The target was a nucleotidyltransferase domain-containing protein from a Bacteroidota bacterium.

Target sequence: MISKNQIDRIKQILVKIEKPQMIYLFGSYAYGKPNESSDIDILVINDYNLPRRKRGLQARKELAKLRLPIDIIFYTPDEVNKYNDASLAFITSITQKGRKLYEQPTVE

Starting minibinder: QSLSEAEFDRLYAALYAAAAASPPGEEPDAEAVLDRIDPDGDLDPDAFEDFDPGGFTDSGYRLFKRLRRAVEQRVQEAAEAQ

The predicted pose of the binder on its target:
């Protein structure tokens, strides 16, 4: 079972490397009953200008060192919003039910 | 080593069909699905990084992850066998 401290460490690594707009935790650790085989499901939202396979390479390498079952996806805000009308889409359920781990401060 | 669009469409259709055939609360055997759609073991785990799974249902996304993991295991096993 994965602890809250380990999830916080994942968030800190992602914030440092990706400098994202938003990080969500989703899946069983956010709104289910996690078990020993459960993944830690993470969504990172940022203004990526790269193809999906090129996003977060450094962050993924650093996270791999933790030897945790992390499933992480990297989206742009526009890619998330593409599915706003699709209530059954899993990406929409993340923004509706997911746990916000980090949100970039707004400039005042 | 990206999957072609036709290969992605075939994978998605197989994922959707397997999810539709499963009783509520049960998941299809991801290895059996993979054996049917990629019997030669040609899929590369990195090809899954190009897919946009955002439009999948929750169960479709879970199957996608199980297939990716099964492909990773096949590649690891092939590397160990040389």
């Amino acid at each position: 079972m994965i602890s809250k401290n380990q999830i916080d460490r994942i968030k800190q690594i992602l914030v440092k490397i990706e400098k994202p707009q938003m990080i969500y935790l989703f899946g069983s650790y956010a709104y289910g009953k996690p078990n020993e085989s459960s993944d830690i499901d993470i969504l990172v939202i940022n203004d990526y200008n790269l193809p999906r396979r090129k996003r977060g390479l450094q962050a993924r390498k650093e996270l791999a060192k933790l030897r945790l079952p992390i499933d992480i996806i990297f989206y742009t805000p526009d890619e998330v919003n593409k599915y706003n009308d699709a209530s059954l889409a899993f990406i929409t359920s993340i923004t509706q039910k997911g746990r916000k781990l980090y949100e970039q401060p707004t400039v005042e | 080593q990206s999957l072609s669009e036709a290969e992605f469409d075939r994978l998605y259709a197989a994922l959707y069909a397997a999810a539709a055939a499963s009783p509520p609360g049960e998941e299809p055997d991801a290895e059996a699905v993979l054996d049917r759609i990629d019997p030669d073991g040609d899929l590369d785990p990195d090809a899954f990084e190009d897919f946009d799974p955002g439009g999948f249902t929750d169960s479709g996304y879970r199957l996608f992850k199980r297939l990716r993991r099964a492909v990773e295991q096949r590649v690891q096993e092939a590397a160990e066998a040389q």

Every structure and binding outcome here was predicted by computation rather than measured.

## Variant 1

With binder glutamate 49 to aspartate and aspartate 52 to asparagine, predicted binding appeared greatly diminished. No reliable complex emerged. Glu49 had packed on target Arg53, while Asp52 had salt-bridged target Arg52 and Lys82 and hydrogen-bonded to Tyr75 and Tyr83. Neutral asparagine cannot form salt bridges, a plausible cause.

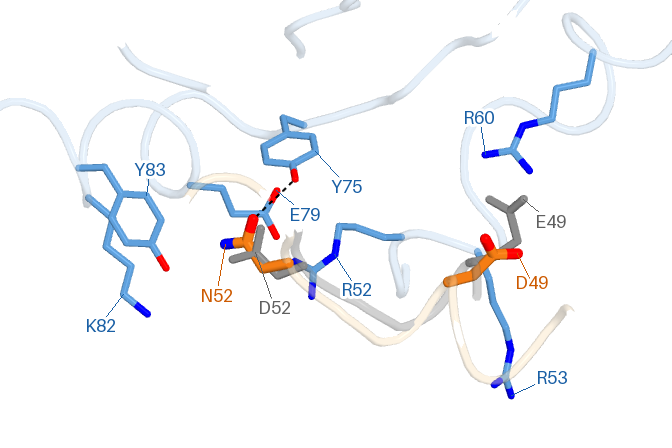
Asn52 and Asp49 with target Arg52, Arg53 and Lys82, showing old side chains in gray, new ones in orange and target residues in blue. The close-ups each come from a single predicted structure, whose polar contacts are dashed; a bond that most other predictions lack is treated as absent in the text.

## Variant 2

With aspartate 52 to leucine, phenylalanine 56 to leucine and lysine 65 to asparagine, the modelled association was far weaker than the template's. The pose was uncertain. Phe56 had bonded to target Phe90 through its backbone, which leucine could preserve. Likelier causes were losing Asp52's charge and Lys65's bridges to target Asp39, Asp41 and Asp71.

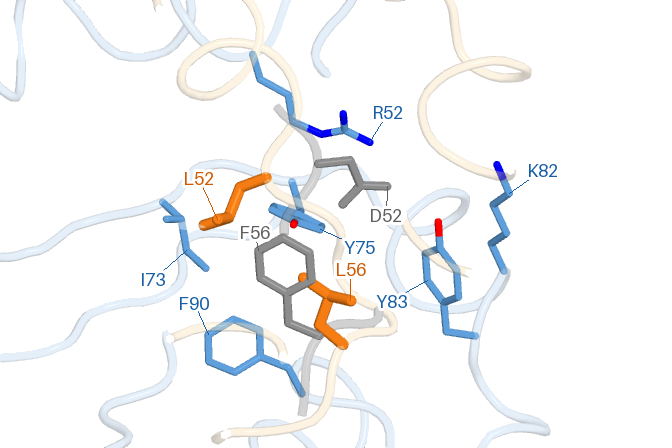
Leu52 and Leu56 with target Arg52, Tyr75 and Phe90.

## Variant 3

Glutamate 49 to glutamine with aspartate 52 to glutamate was predicted to reduce affinity. The binder could not be placed reliably. Glutamate kept the charge at 52, but its extra carbon may have misaligned the bonds to the target's tyrosines.

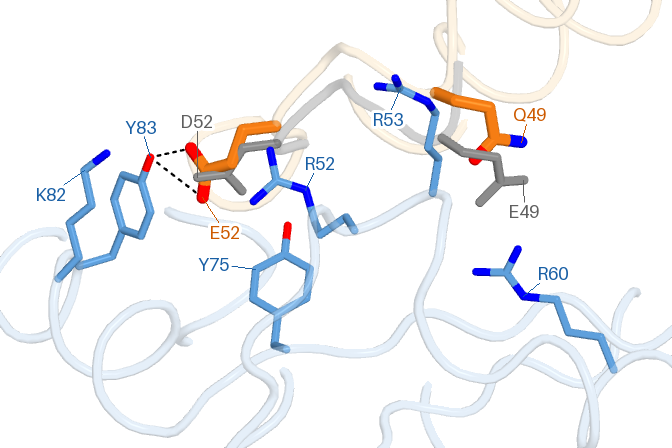
Glu52 and Gln49 with target Arg53, Tyr75 and Tyr83.

## Variant 4

Once glutamine 1 to serine, phenylalanine 48 to leucine and glutamate 49 to arginine were introduced, the binder was predicted to bind more tightly. This became the template. Only position 49 steadily touched the target, still packing on Arg53 but now near the like-charged Arg60. Binder Asp50 gained hydrogen bonds with target Arg52 and Arg53, perhaps outweighing that repulsion and binder Asp58's lost bond to target Ser93.

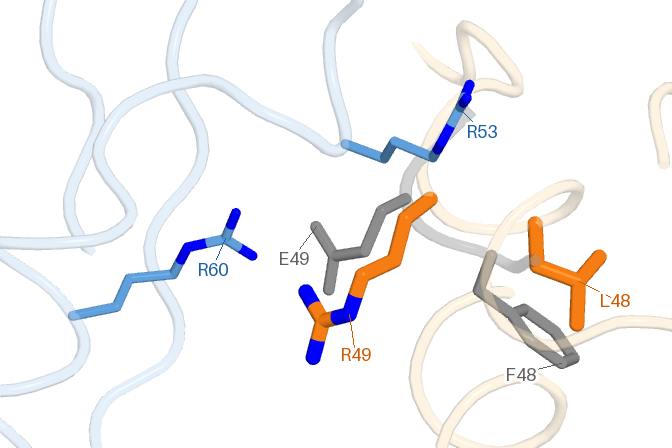
Arg49 and Leu48 with target Arg53 and Arg60.

## Variant 5

In the presence of aspartate 35 to alanine and proline 53 to valine, predicted binding appeared enhanced. Both edits were carried forward. Position 35 lay off the interface. Val53 kept proline's packing on target Phe90 and added a backbone hydrogen bond to Tyr75, possibly using the amide hydrogen that proline lacks. Binder Asp58 regained target Ser93, though Asp52 lost its bridge to target Arg52.

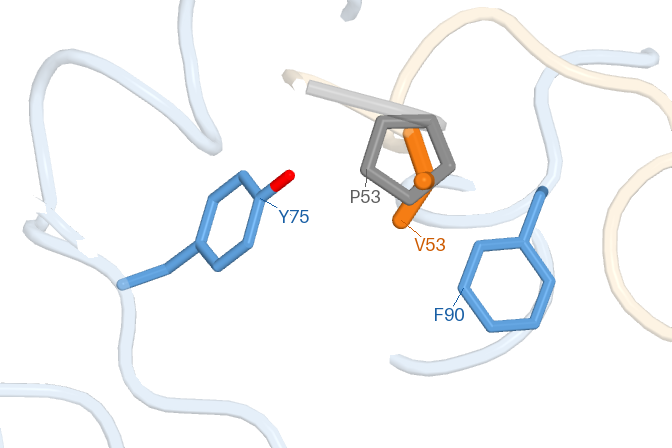
Val53 with target Tyr75 and Phe90.

## Variant 6

With arginine 49 to proline and valine 53 to glutamine, the computed interaction was much weaker than the template's. No dependable pose remained. Proline may have distorted the helix holding Arg49 against target Arg53, and polar glutamine may have suited target Phe90 less than valine did.

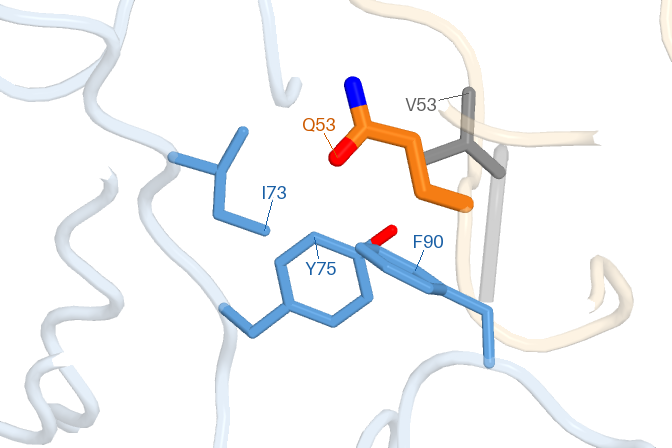
Gln53 with target Ile73, Tyr75 and Phe90.

## Variant 7

Aspartate 52 to leucine, aspartate 58 to lysine and lysine 65 to alanine together were classed as strongly affinity-reducing in the prediction. Placement was unreliable. Leucine and alanine could not recreate the bridges to target Lys82 and the aspartate cluster, probably obscuring any effect of replacing Ser93's partner at 58.

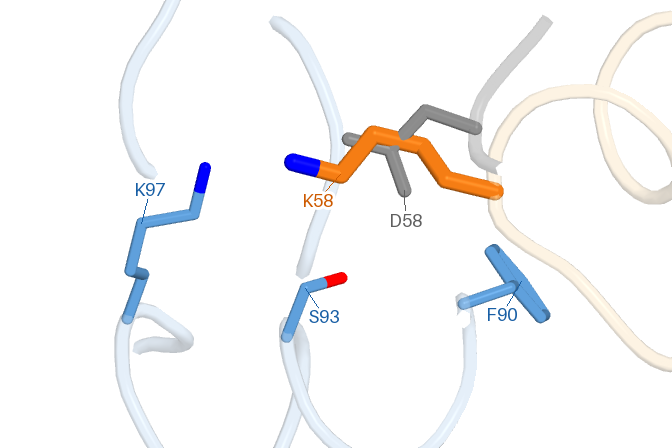
Lys58 overlaid on the template's pose, with target Phe90, Ser93 and Lys97.

## Variant 8

Given aspartate 46 to tyrosine, arginine 49 to tyrosine and aspartate 58 to tryptophan, the binder was expected to bind more loosely. Tyr46 only grazed the target, and Tyr49 still packed on its Arg53 and Arg60. Trp58 traded the Ser93 bond for packing on target Phe26, Gly27 and Phe90. However, binder Gly54 lost its backbone bonds to target Phe90 and Ile91, suggesting that the added bulk shifted the loop.

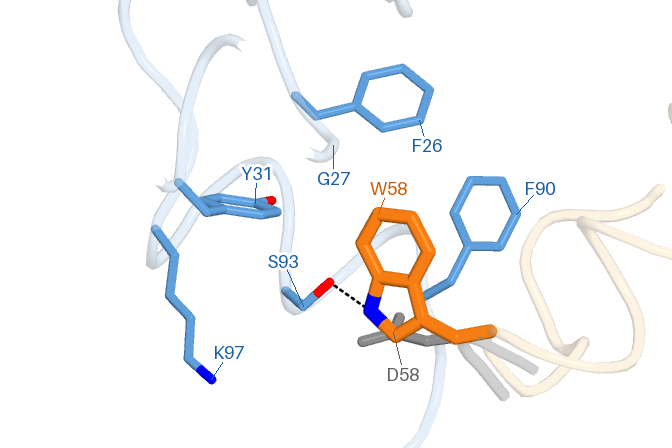
Trp58 with target Phe26, Gly27 and Phe90.

## Variant 9

With aspartate 50 to glutamate, aspartate 52 to glutamate and tyrosine 61 to arginine, modelled binding appeared sharply diminished. The complex was poorly defined. Longer acids may have disrupted Asp50's bonds to the target backbone and Asp52's to the tyrosines. Also gone was Tyr61, which had packed on target Phe26 and Phe90 and hydrogen-bonded to Asp71.

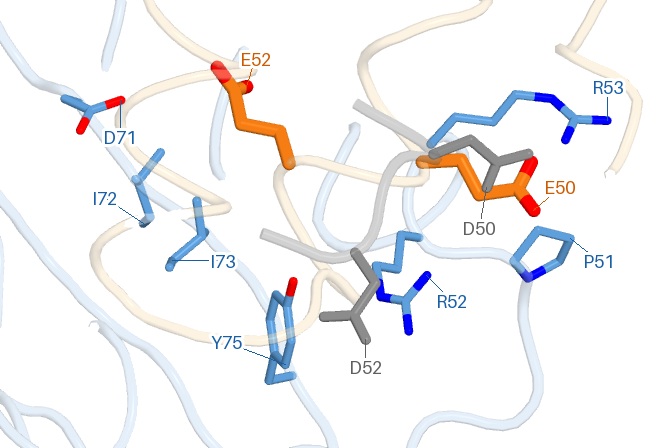
Glu50 and Glu52 overlaid on the template's pose, with target Arg52, Arg53 and Tyr75.

## Variant 10

With phenylalanine 51 to leucine, phenylalanine 56 to leucine and aspartate 58 to arginine, predicted binding was about as strong as the template's. The template stayed. Position 51 still only brushed the target, and Leu56 kept the backbone bond to target Phe90, so neither ring seemed essential. Arg58 gave up target Ser93 and packed on Phe90, perhaps offset by repulsion from nearby Lys97.

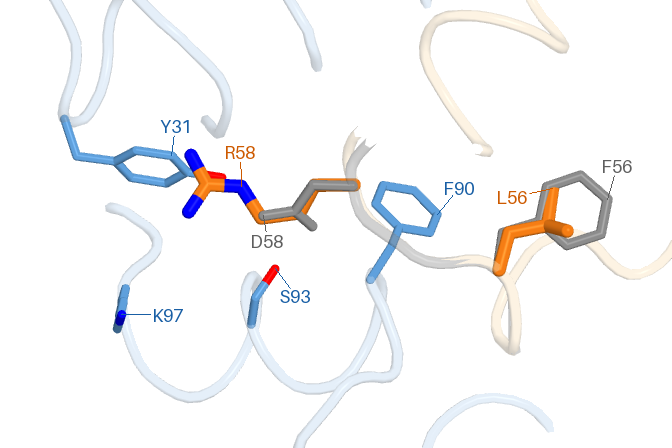
Arg58 and Leu56 with target Phe90, Ser93 and Lys97.

## Variant 11

Valine 53 to alanine, glycine 55 to methionine and threonine 57 to valine came out as strongly affinity-reducing in the model. Met55 and Val57 turned glancing contacts into packing on target Tyr83 and Leu88, respectively. Ala53, however, lost both the Tyr75 bond and the Phe90 packing. Those losses, or the removal of a flexible glycine, probably outweighed the gains.

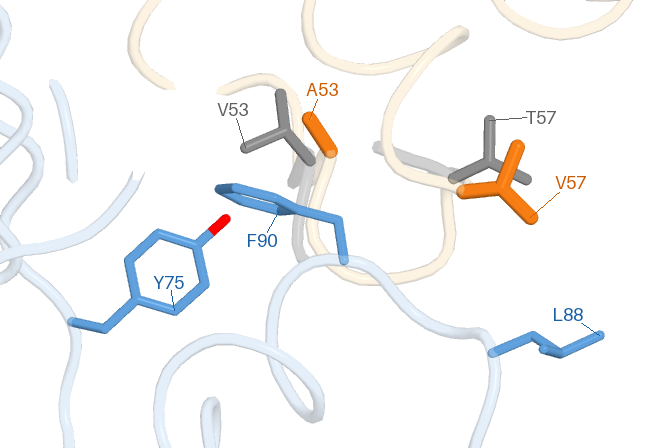
Ala53 and Val57 with target Tyr75, Leu88 and Phe90.

## Variant 12

After aspartate 46 to valine, aspartate 58 to asparagine and tyrosine 61 to arginine, the binder was predicted to bind far more loosely. It had no well-defined position. Asp46 had hardly touched the target and Asp58 had seemed replaceable, so I suspected the loss of Tyr61's ring against target Phe26 and Phe90.

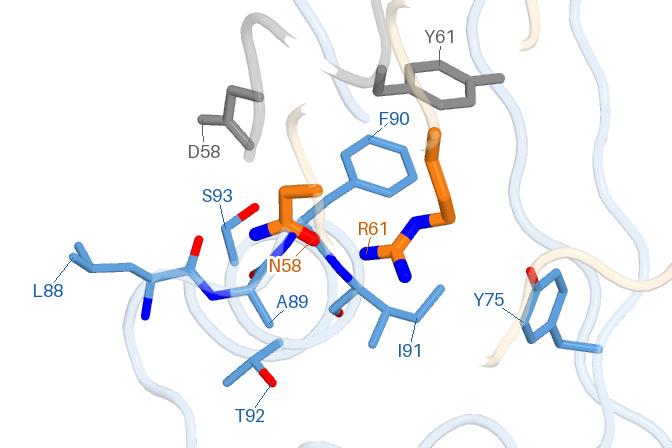
Asn58 and Arg61 overlaid on the template's pose, with target Tyr75, Phe90 and Ser93.

## Variant 13

In the presence of aspartate 50 to arginine, valine 53 to alanine and arginine 68 to serine, predicted binding appeared greatly diminished. The pose was unresolved. Arg50 reversed the charge that had paired with target Arg53, Ala53 offered Phe90 less surface, and Ser68 could not salt-bridge target Asp71. Any could have contributed.

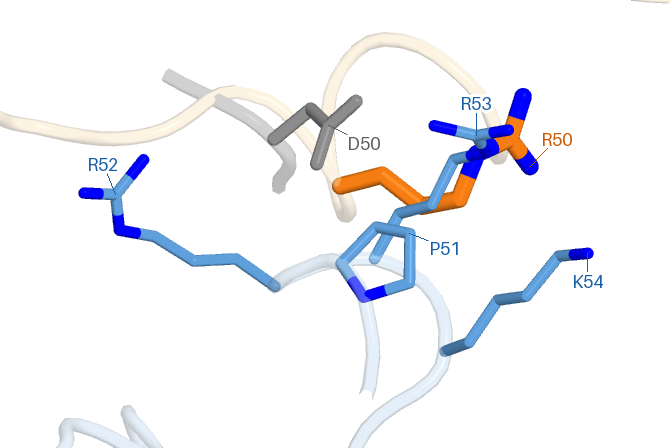
Arg50 overlaid on the template's pose, with target Arg52, Arg53 and Lys54.

## Variant 14

With arginine 49 to tryptophan, aspartate 52 to isoleucine and arginine 68 to asparagine, the modelled association was far weaker than the template's. No trustworthy complex was obtained. Tryptophan added bulk beside target Arg53, but the likelier problem was removing the charges paired with target Lys82 and Asp71.

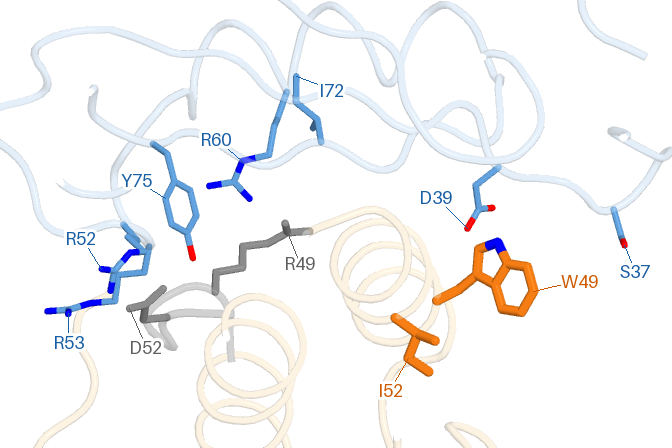
Trp49 and Ile52 overlaid on the template's pose, with target Arg52, Arg53 and Tyr75.

## Variant 15

Serine 22 to threonine, phenylalanine 51 to leucine and aspartate 58 to proline were together predicted to enhance affinity. This became the template. Thr22 lay off the interface, while Leu51 turned a light touch into a backbone hydrogen bond to target Arg52. Pro58 exchanged the Ser93 bond for packing on target Phe90. Leu51 had also appeared in the neutral variant 10, so compact, uncharged proline may have made the difference.

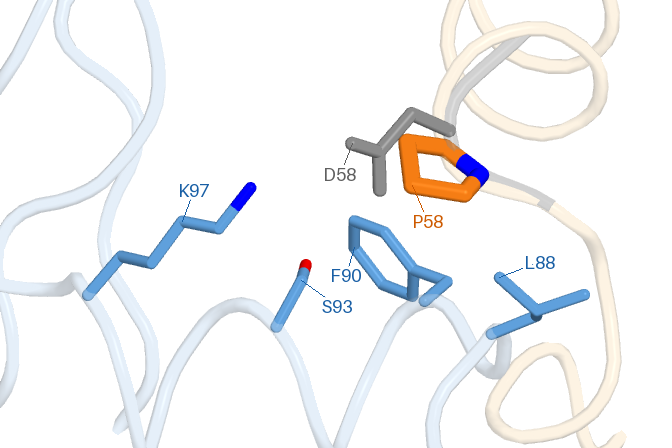
Pro58 with target Leu88, Phe90 and Ser93.

## Variant 16

Once arginine 49 to glutamate, glycine 55 to tyrosine and arginine 69 to histidine were made, the binder was expected to bind much more loosely. Glu49 removed the like-charge pairing with target Arg60, and Tyr55 packed on target Tyr83. But His69 lost the bridge to target Asp39, Leu51 its bond to Arg52, and Gly54 its backbone bonds to Phe90 and Ile91. Bulk at 55 may have displaced the loop.

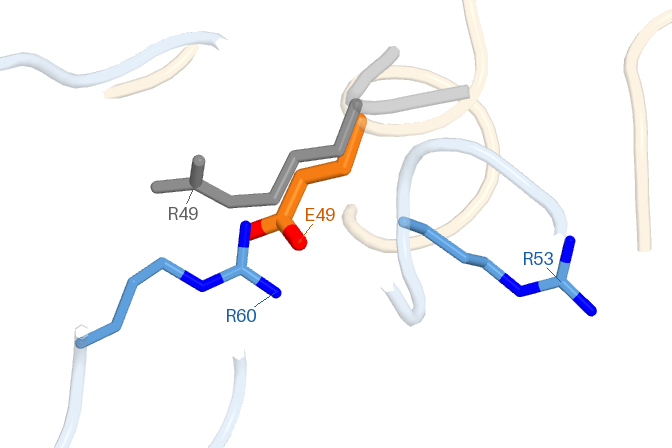
Glu49 with target Arg53 and Arg60.

## Variant 17

With alanine 19 to valine, isoleucine 37 to valine and phenylalanine 64 to tyrosine, predicted binding appeared essentially unaffected. The template stayed. None of these positions steadily contacted the target before or after, although binder Arg49 gained packing on target Arg60 and Gly54 lost its bond to Phe90.

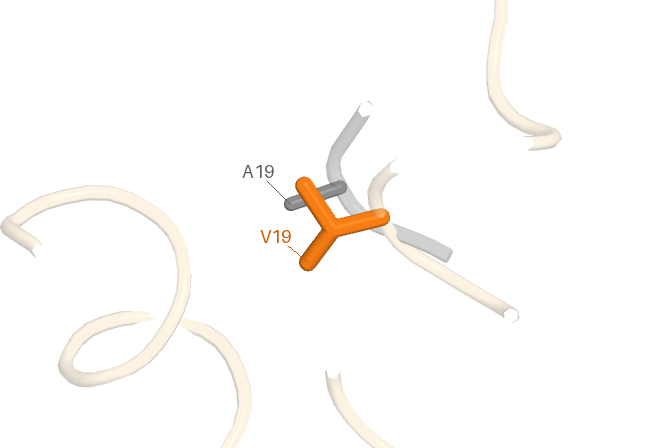
Val19, with no target residue close enough to draw.

## What the predictions favored

The best design was variant 15, combining the edits of variants 4, 5 and 15. It had a confidently modelled interface and far better predicted binding than the start.

Final sequence: SSLSEAEFDRLYAALYAAAAATPPGEEPDAEAVLARIDPDGDLDPDALRDLDVGGFTPSGYRLFKRLRRAVEQRVQEAAEAQ

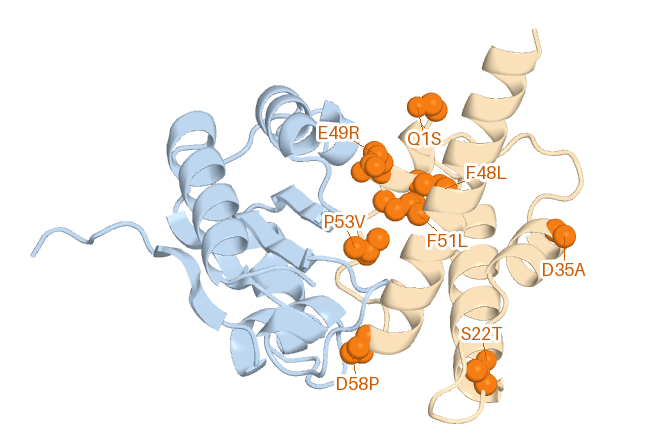
The final complex, with the target pale blue, the binder pale orange and side chains differing from the start as orange spheres.

Edits always came in groups, so individual preferences remained inferences. The predictions favored short acids at binder positions 50 and 52, facing the target's Arg53 and its Tyr75, Lys82 and Tyr83, respectively. They favored positive charges at Lys65, Arg68 and Arg69, opposite target Asp39, Asp41 and Asp71.

Around target Phe90, they favored compact nonpolar residues at 53 and 58, the aromatic Tyr61, and backbone hydrogen bonds from Gly54 and Phe56. Arg49 was tolerated despite the nearby target Arg60.

The predictions argued against lengthening or neutralizing the two aspartates, removing those positive charges, replacing Tyr61 with arginine, shrinking Val53, or adding bulk at Gly55 or a tryptophan at 58.